The target is the copper chaperone CopZ, from the Terrabacteria group.

Target sequence: MANKTITLDVTGMSCDGCVKAVRAALTGVEGVSEADVNLESHTAVVTYDDSTATVETMIAEVEDFGYGAARQN

Starting nanobody, numbered sequentially along its chain: QVQLVESGGGLVRTGGSLRLSCAASGSIIRRHPVKWYRQAPGLQREWIATITPPGRTFYASSVEGRFTGSRENEETVYLYLNNLEPEDTAVYYCEVFDARIRRSYWGQGTQVTVSS

Predicted structure:
């Protein structure tokens, strides 16, 4: 089980409720163990098992909740 | 022009229930999270609930277990307020954030008053 970390840029977060929703979207992805969502920096740092979860699935789930997400360069 | 309208507020006794609704023109509620806030006199506006487009809900700890959000059609989101206490007295607002243009739309608010 390989735990990797990635940072996503998250758009559309304006309050603590947005942070909760984005965190729930990310942790709801099978293989994601932790999501550290930061409102001030507009980022999420996601810890995940790359054999089970993909970044594309994480982005899709955040977008399904009505927010934007993209890999940070 | 997008308008949000909250309704359903009123005067209720401690332990009572109310159903708030948030309605919007133009189906903006269908594609965006709907957030509920409240503001008591002299306090900062407090986030209390989010209802996402697929219908998942999230709550502030102060209301979790007592308030329930529901997305029942494309134009309206509801917030069911149960076991109300005087501390829940506030103006309740709904907000939609459009992430594509980074713009918030707010309603004018609906007053909830809880008497002892």
């Amino acid at each position: 089980m390989a735990n990797k970390t990635i940072t996503l840029d998250v758009t559309g977060m304006s309050c603590d409720g947005c942070v909760k929703a984005v965190r729930a979207a990310l942790t709801g992805v099978e293989g994601v163990s932790e999501a550290d969502v930061n409102l001030e920096s507009h980022t999420a740092v996601v810890t995940y098992d790359d054999s089970t979860a993909t970044v594309e699935t994480m982005i899709a789930e955040v977008e399904d909740f009505g927010y934007g997400a993209a890999r940070q360069n | 022009q997008v308008q949000l309208v909250e309704s359903g507020g009123g005067l209720v006794r401690t332990g009572g229930s109310l159903r708030l609704s948030c309605a919007a023109s133009g189906s903006i509620i269908r594609r965006h999270p709907v957030k509920w806030y409240r503001q008591a006199p002299g306090l900062q506006r407090e986030w209390i609930a989010t209802i996402t487009p697929p219908g998942r809900t999230f709550y502030a700890s102060s209301v979790e277990g007592r308030f329930t959000g529901s997305r029942e059609n494309e134009e309206t989101v509801y917030l069911y307020l149960n076991n109300l206490e005087p501390e829940d007295t506030a103006v309740y607002y709904c907000e939609v954030f459009d992430a594509r243009i980074r713009r918030s739309y707010w309603g004018q608010g609906t007053q909830v008053t809880v008497s002892s």

Every structure and effect described here comes from comparing computed models of the interface, and none has been measured.

## Thr57 to Val

The binder's Thr57, in CDR2, has no lasting contact with the target. Would changing it to Val make any difference? Yes, the mutant is predicted to bind more strongly, and it becomes the best design so far. Val57 is also out of reach, although the binder's Phe97 now meets the target's Ser14. The contacts offer no direct explanation.

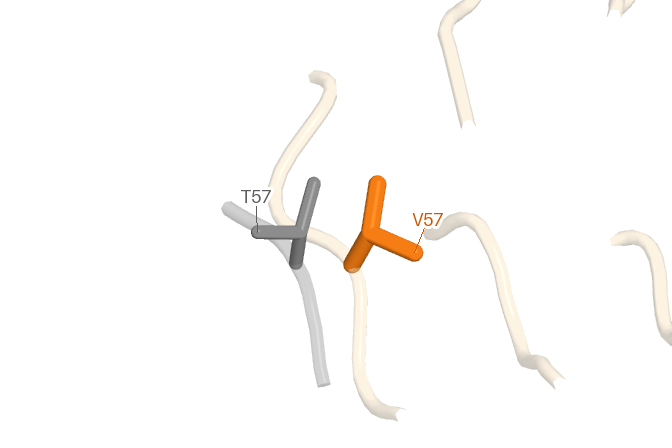
Thr57 to Val, with the old side chain gray and the new one orange; target residues, blue in these close-ups, are too distant to appear. Only one of the repeated predictions is pictured each time, with dashes for its possible hydrogen bonds; the discussion ignores those that don't recur across predictions.

## Phe58 to Arg, Ala99 to Pro

The binder's Phe58 (CDR2) covers the target's helical residues Lys20, Ala21, Ala24 and Phe65, while Ala99 (CDR3) grazes the target's Thr11 and Gly12. Do Arg58 and Pro99 reduce affinity? Yes, predicted affinity falls, and both are dropped. The binder docks differently, with Arg58 still touching the target's Phe65 but forming salt bridges to its Glu61 and Asp64, and Pro99 out of contact. Those charge pairs may not repay the loss of an aromatic ring over nonpolar surface.

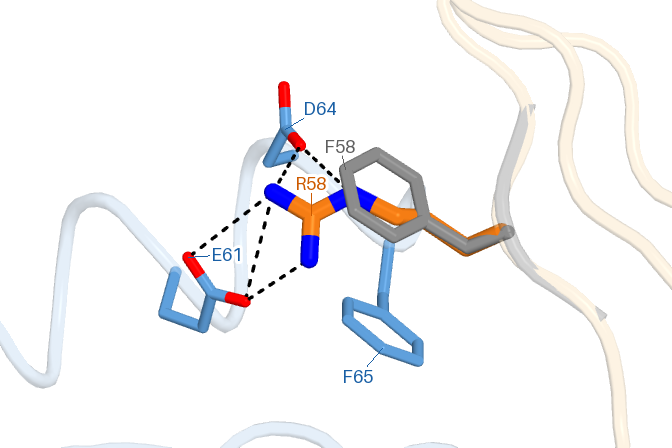
Phe58 to Arg near the target's Glu61, Asp64 and Phe65, with the old binder laid onto the new pose.

## Pro33 to Asp, Thr52 to Asn

In CDR1, the binder's Pro33 rests against the target's loop residues Gly66 and Tyr67, and in CDR2, Thr52 touches the target's Phe65. Do Asp33 and Asn52 improve binding, or are they a liability? The model finds them a severe liability, and neither is kept. It cannot place this mutant reliably, so we can only suspect that the aromatic patch tolerates these polar groups poorly.

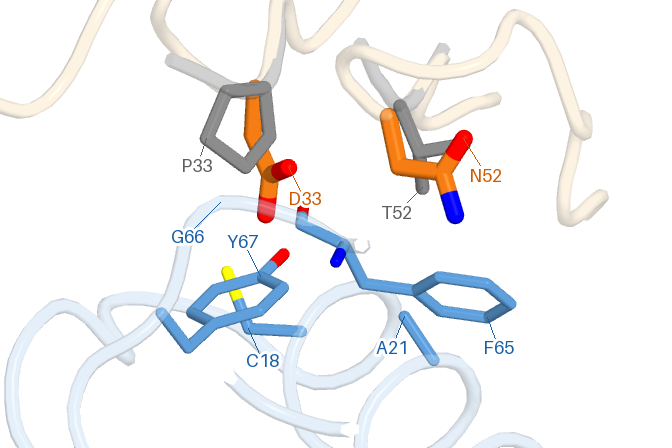
Pro33 to Asp and Thr52 to Asn, laid onto the earlier pose near the target's Phe65, Gly66 and Tyr67.

## Lys35 to Leu, Phe97 to Trp

The binder's Lys35 (CDR1) lies against the target's Cys15 and Cys18, and Phe97 (CDR3) against the target's Gly12 and Ser14. Would Leu35 and Trp97 change binding? Yes, it is predicted to weaken, so we leave both behind. Leu35 only brushes the target's Ser14 and cysteines. Trp97 keeps to the target's Gly12, hydrogen-bonding to its backbone, but loses Ser14. A looser fit along this loop could stem from either substitution.

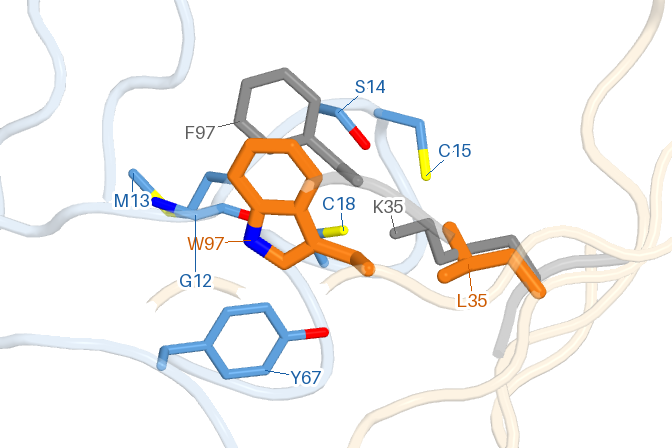
Lys35 to Leu and Phe97 to Trp beside the target's Gly12, Ser14, Cys15 and Cys18.

## Arg56 to His, Phe58 to Arg

The binder's Arg56 (CDR2) touches the target's Phe65, as does Phe58, which also spans the target's Lys20, Ala21 and Ala24. Do His56 and Arg58 lower affinity? Yes, sharply in the prediction, and both are discarded. No trustworthy arrangement emerges. Both mutants carrying Arg58 have lost ground, which casts suspicion on it, though each has a second substitution.

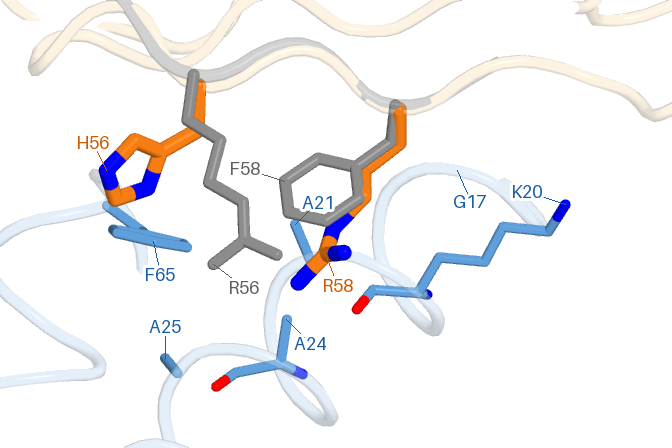
Arg56 to His and Phe58 to Arg, laid onto the earlier pose near the target's Lys20, Ala21, Ala24 and Phe65.

## Thr50 to Val

The binder's Thr50 (CDR2) sits against Gly17, at the start of a target helix. Is Val here a help or a liability? It improves predicted binding and joins Val57 in the best design so far. Val50 keeps the same contact, and the binder's framework residue Trp47 now reaches the target's Asp16. Val has nearly the shape of Thr, with a methyl replacing the hydroxyl, so it probably spares the cost of burying a polar group.

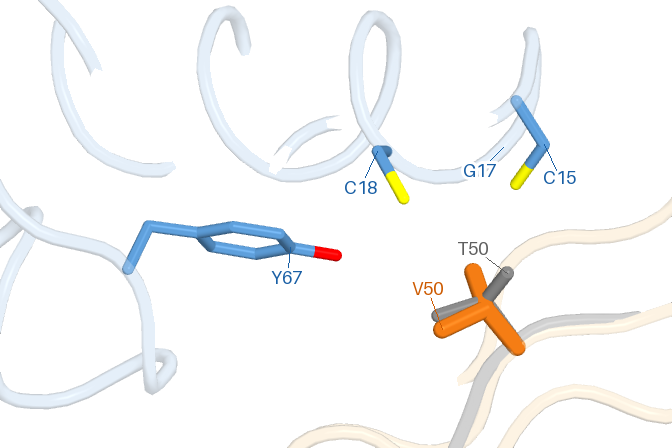
Thr50 to Val near the target's Cys15, Gly17, Cys18 and Tyr67.

## Arg31 to Ser, Pro54 to Tyr

The binder's Arg31 (CDR1) skims the target's Gly66, and Pro54 (CDR2) leans on the target's Phe65. Would Ser31 and Tyr54 bind any differently? Yes, far more weakly by prediction, and neither is retained. Ser31 falls out of contact, Tyr54 lies against the target's Asp64 instead of Phe65, and the binder's Trp47 loses the target's Asp16. Proline may help shape CDR2 around Phe65, but the two effects cannot be separated.

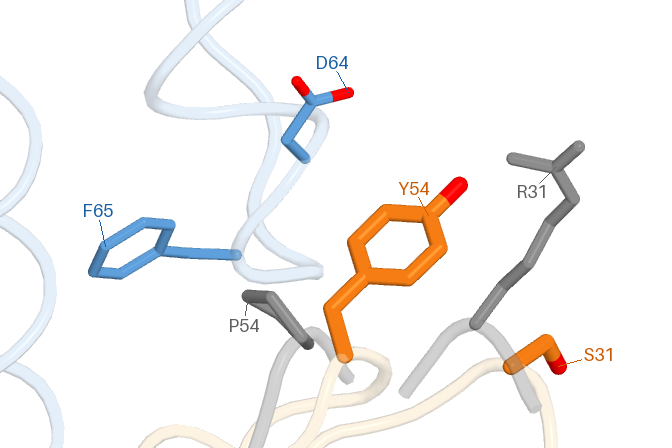
Arg31 to Ser and Pro54 to Tyr, with the target's Asp64 and Phe65.

## Ile101 to Glu

The binder's Ile101, in CDR3, makes no persistent contact with the target. Does Glu here reduce affinity? No, predicted affinity stays about the same, and the best design so far keeps Ile. Glu101 also stays clear of the target, which is presumably why the added charge matters so little.

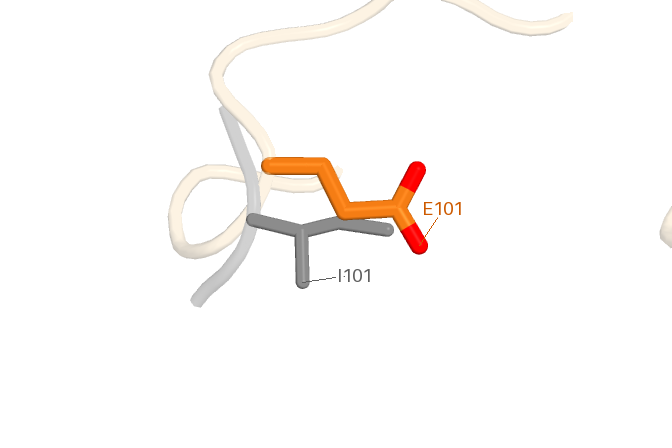
Ile101 to Glu, with no target residue near enough to draw.

## Pro33 to Phe, Tyr59 to Arg

The binder's Pro33 meets the target's Gly66 and Tyr67, while the backbone of Tyr59 (CDR2) hydrogen-bonds to the target's Lys20. Are Phe33 and Arg59 an improvement or a liability? They are a major predicted liability and are set aside. The model settles on no dependable complex. Phe may crowd the space that proline fills, or Arg may repel the target's lysine, but neither idea is tested alone.

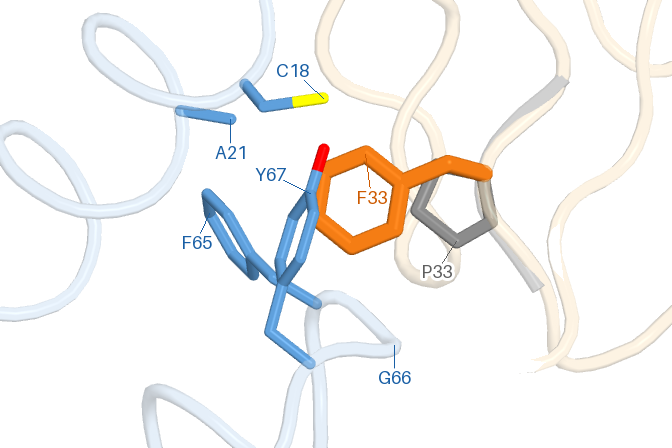
Pro33 to Phe, laid onto the earlier pose near the target's Phe65, Gly66 and Tyr67.

## Pro33 to Ser

Would replacing only the binder's Pro33 with Ser, opposite the target's Gly66 and Tyr67, alter binding? Yes, the mutant is predicted to bind much more weakly, so Pro stays. Ser33 touches the target's Tyr67 and hydrogen-bonds to its Phe65 backbone, but leaves Gly66. The binder's Lys35 gains the target's Cys18, while Trp47 loses the target's Lys20 and Phe58 loses Phe65. With Asp and Phe also faring badly in their pairs, this site seems to need proline's compact, rigid ring.

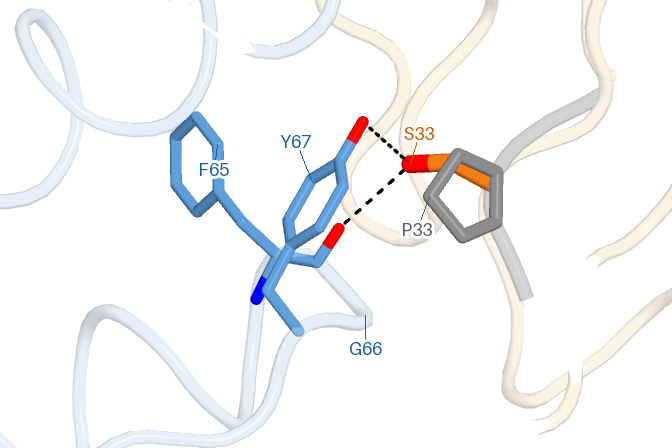
Pro33 to Ser beside the target's Phe65, Gly66 and Tyr67.

## Pro53 to Glu

The binder's Pro53 (CDR2) nestles against the target's Phe65 and Gly66. Does Glu here cost affinity? Yes, a great deal in the model, and it is rejected. Glu53 still touches the target's Phe65 and adds a backbone-to-backbone hydrogen bond with it, but loses Gly66. The binder's Lys35 gains the target's Cys18, and Trp47 loses the target's Lys20. A negative charge probably sits poorly by an aromatic ring and the target's acidic Asp64.

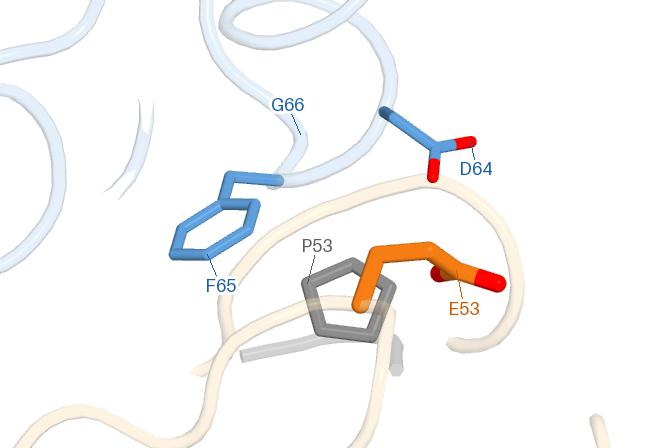
Pro53 to Glu near the target's Asp64, Phe65 and Gly66.

## Thr52 to Val, Phe58 to Tyr

The binder's Thr52 and Phe58 both touch the target's Phe65, and Phe58 extends across the target's Lys20, Ala21 and Ala24. Do Val52 and Tyr58 help or hinder? They greatly hinder predicted binding, and neither goes forward. Val52 adds the target's Tyr67, but Tyr58 trades the target's Ala24 and Phe65 for Gly17, and the binder's Trp47 loses the target's Lys20. The extra hydroxyl may displace the ring, though Val52 could share the blame.

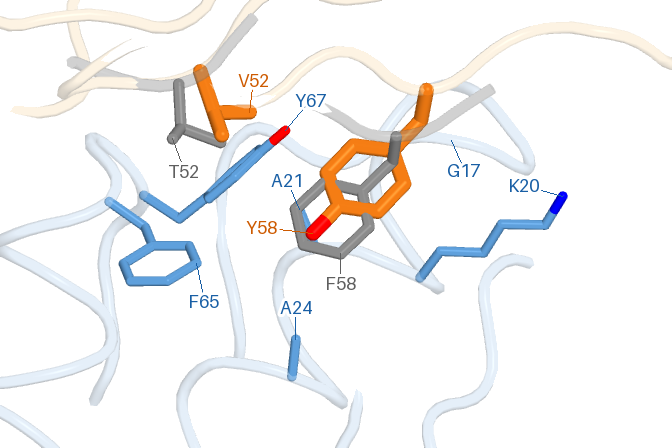
Thr52 to Val and Phe58 to Tyr, with the target's Gly17, Lys20, Ala21, Ala24, Phe65 and Tyr67.

## Lys35 to Val, Ile101 to Glu

In the best design so far, Lys35 hydrogen-bonds to the target's Ser14 and touches its Cys15, while Ile101 is away from the interface. Would Val35 and Glu101 make a difference? Yes, predicted binding is stronger, and both are carried forward. Val35 keeps the target's Cys15, the binder's Glu95 takes over the hydrogen bond to Ser14, and Ala99 settles against the target's Thr11.

Glu101 remains out of contact and was neutral alone, so Val35 likely earns the credit. Removing a partly buried charge may help, but recall the mutant with Leu35: Val's compact shape could matter too.

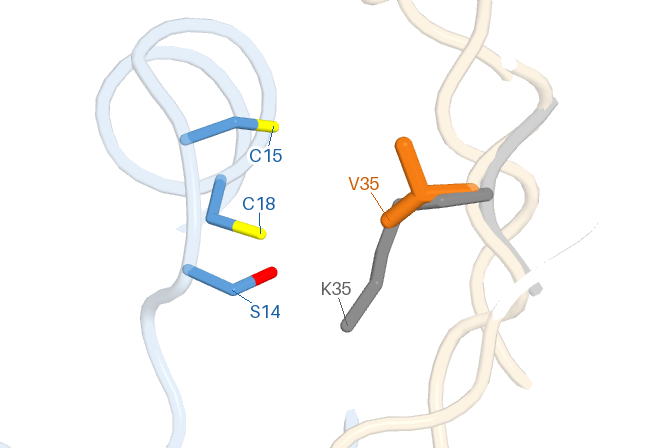
Lys35 to Val beside the target's Ser14, Cys15 and Cys18.

## Phe58 to Tyr, Glu95 to Arg

The binder's Phe58 spans the target's Lys20, Ala21, Ala24 and Phe65, and Glu95 (CDR3) hydrogen-bonds to the target's Ser14. Do Tyr58 and Arg95 reduce affinity? Yes, the computed drop is large, and both are abandoned. Arg95 preserves the hydrogen bond, but the binder's Phe97 loses the target's Ser14. Tyr58 again gives up the target's Ala24 and Phe65, a recurring loss that suggests a poor fit, although reversing the charge at position 95 may also hurt.

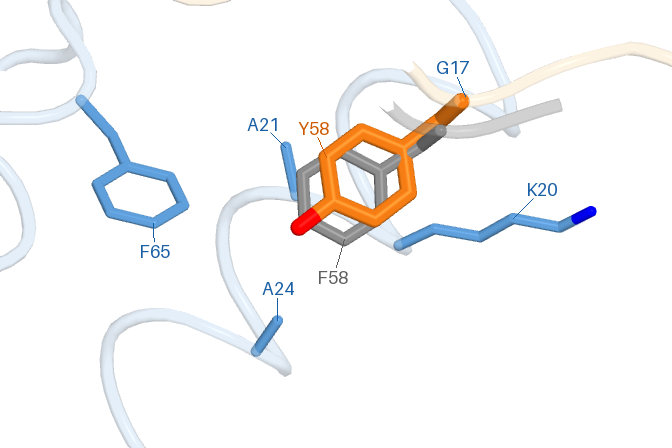
Phe58 to Tyr among the target's Gly17, Lys20, Ala21, Ala24 and Phe65.

## Thr52 to Asp

The binder's Thr52 lies against the target's Phe65. Is Asp there an asset or a liability? It is predicted to be a serious liability, so Thr remains. Asp52 still touches Phe65, and elsewhere the binder's Tyr37 hydrogen-bonds to the target's Ser14 and Phe97 reaches the target's Thr11. Yet the binder's Trp47, Pro53 and Phe58 lose the target's Lys20, Gly66 and Phe65, respectively. Burying a charge beside the ring probably unsettles its neighbors.

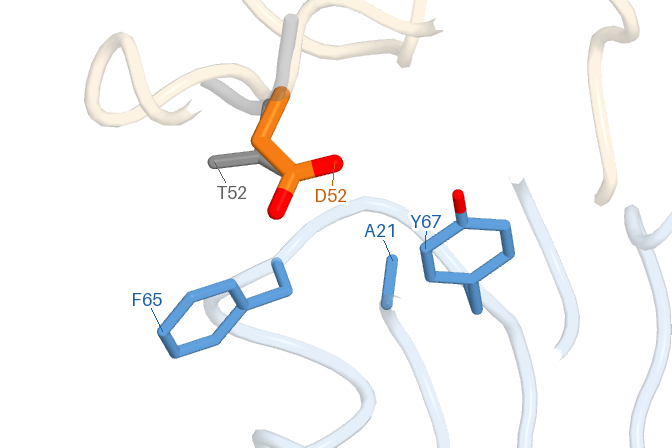
Thr52 to Asp near the target's Ala21, Phe65 and Tyr67.

## Thr52 to Asn

Would uncharged Asn in place of the binder's Thr52, against the target's Phe65, leave binding any different? Yes, it is predicted to be weaker, though less so than with Asp, and we keep Thr. Asn52 retains the contact and hydrogen-bonds to the target's Phe65 backbone and Tyr67, while the binder's Val50 gains the target's Cys18. These gains do not explain the decline. Given the mutant with Val52 as well, Thr's particular mix of shape and polarity may fit best.

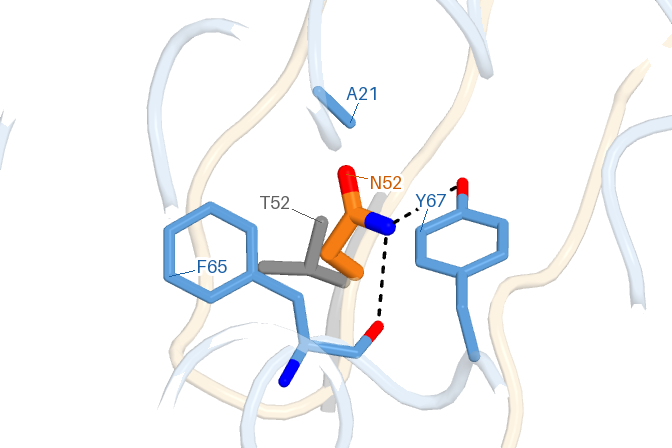
Thr52 to Asn near the target's Ala21, Phe65 and Tyr67.

## Val50 to Tyr, Phe97 to Leu

The binder's Val50 faces the target's Gly17, and Phe97 lines the target's Gly12 and Ser14. Do Tyr50 and Leu97 diminish affinity? Yes, steeply according to the model, and neither is adopted. The mutant's placement is too uncertain for us to read its contacts. Tyr may be too bulky so near the target's backbone, or Leu may cover the loop less well.

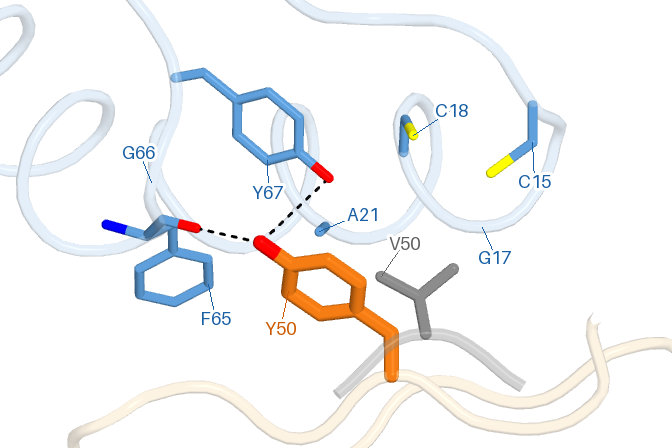
Val50 to Tyr, laid onto the earlier pose near the target's Cys15, Gly17, Cys18 and Tyr67.

## Val50 to Thr

Does returning the binder's Val50 to Thr, opposite the target's Gly17, improve binding or harm it? The predicted harm is large, and Val stays. Thr50 still touches Gly17, but the binder's Phe97 loses the target's Ser14. The swap now favors Val in both directions, supporting the inference that this spot prefers a methyl to a hydroxyl.

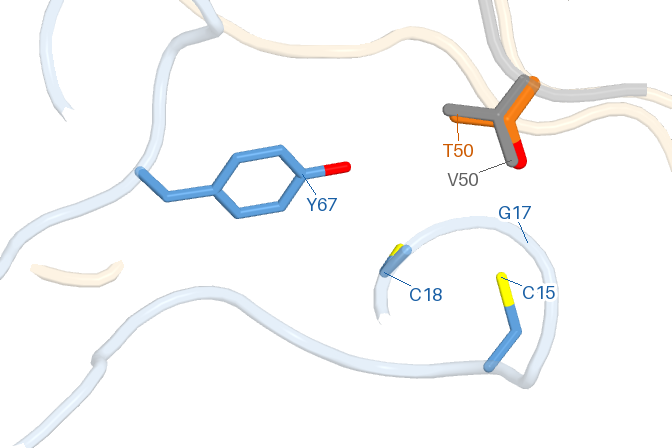
Val50 to Thr near the target's Cys15, Gly17, Cys18 and Tyr67.

## Pro53 to Leu, Arg56 to Tyr

The binder's Pro53 touches the target's Phe65 and Gly66, while Arg56 now only grazes the target's Ala24 and Phe65. Would Leu53 and Tyr56 change binding? Yes, it is predicted to strengthen, and both enter the best design so far. Leu53 keeps proline's contacts and forms a backbone-to-backbone hydrogen bond with the target's Phe65. Tyr56 rests on that same residue, and the binder's Val50 gains the target's Cys18.

Glu53 made that hydrogen bond too, so the bond alone is not enough. A fuller nonpolar enclosure of Phe65 is the likelier reason, though we cannot credit either substitution individually.

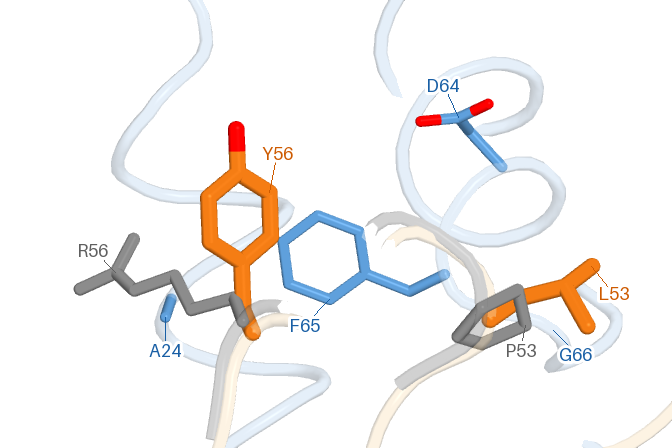
Pro53 to Leu and Arg56 to Tyr around the target's Ala24, Asp64, Phe65 and Gly66.

## What the target asks of a binder

The best design overall carries Val35, Val50, Leu53, Tyr56, Val57 and Glu101. It has a confidently modelled interface and is predicted to bind far better than the starting nanobody.

Final sequence: QVQLVESGGGLVRTGGSLRLSCAASGSIIRRHPVVWYRQAPGLQREWIAVITLPGYVFYASSVEGRFTGSRENEETVYLYLNNLEPEDTAVYYCEVFDARERRSYWGQGTQVTVSS

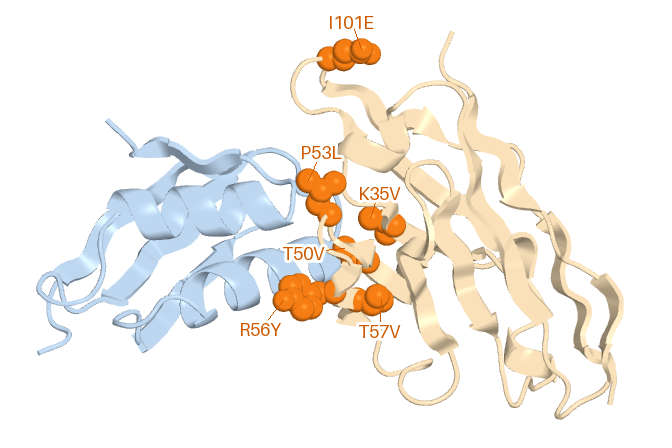
The final complex, with the target pale blue, the binder pale orange and the side chains that differ from the start as orange spheres.

Around the target's Phe65, Gly66 and Tyr67, the predictions favor a close, largely nonpolar surround: the binder's Pro33, Thr52, Leu53, Pro54 and Tyr56, with Phe58 bridging to the target's Lys20, Ala21 and Ala24. The case for Pro54 and Phe58 rests only on paired substitutions.

Along the target's Cys15 to Lys20, they favor small nonpolar side chains at binder positions 35 and 50, beside Trp47 and the backbone hydrogen bond from Tyr59. At the target's Thr11 to Ser14, the preferred model uses the binder's aromatic Phe97, small Ala99 and hydrogen-bonding Glu95, none of them tested alone.

The predictions argue against acidic residues at binder positions 52 and 53, a hydroxyl at 50, and replacing Pro33 or Phe58. Above all, they discourage trading a snug nonpolar fit for a new hydrogen bond or salt bridge.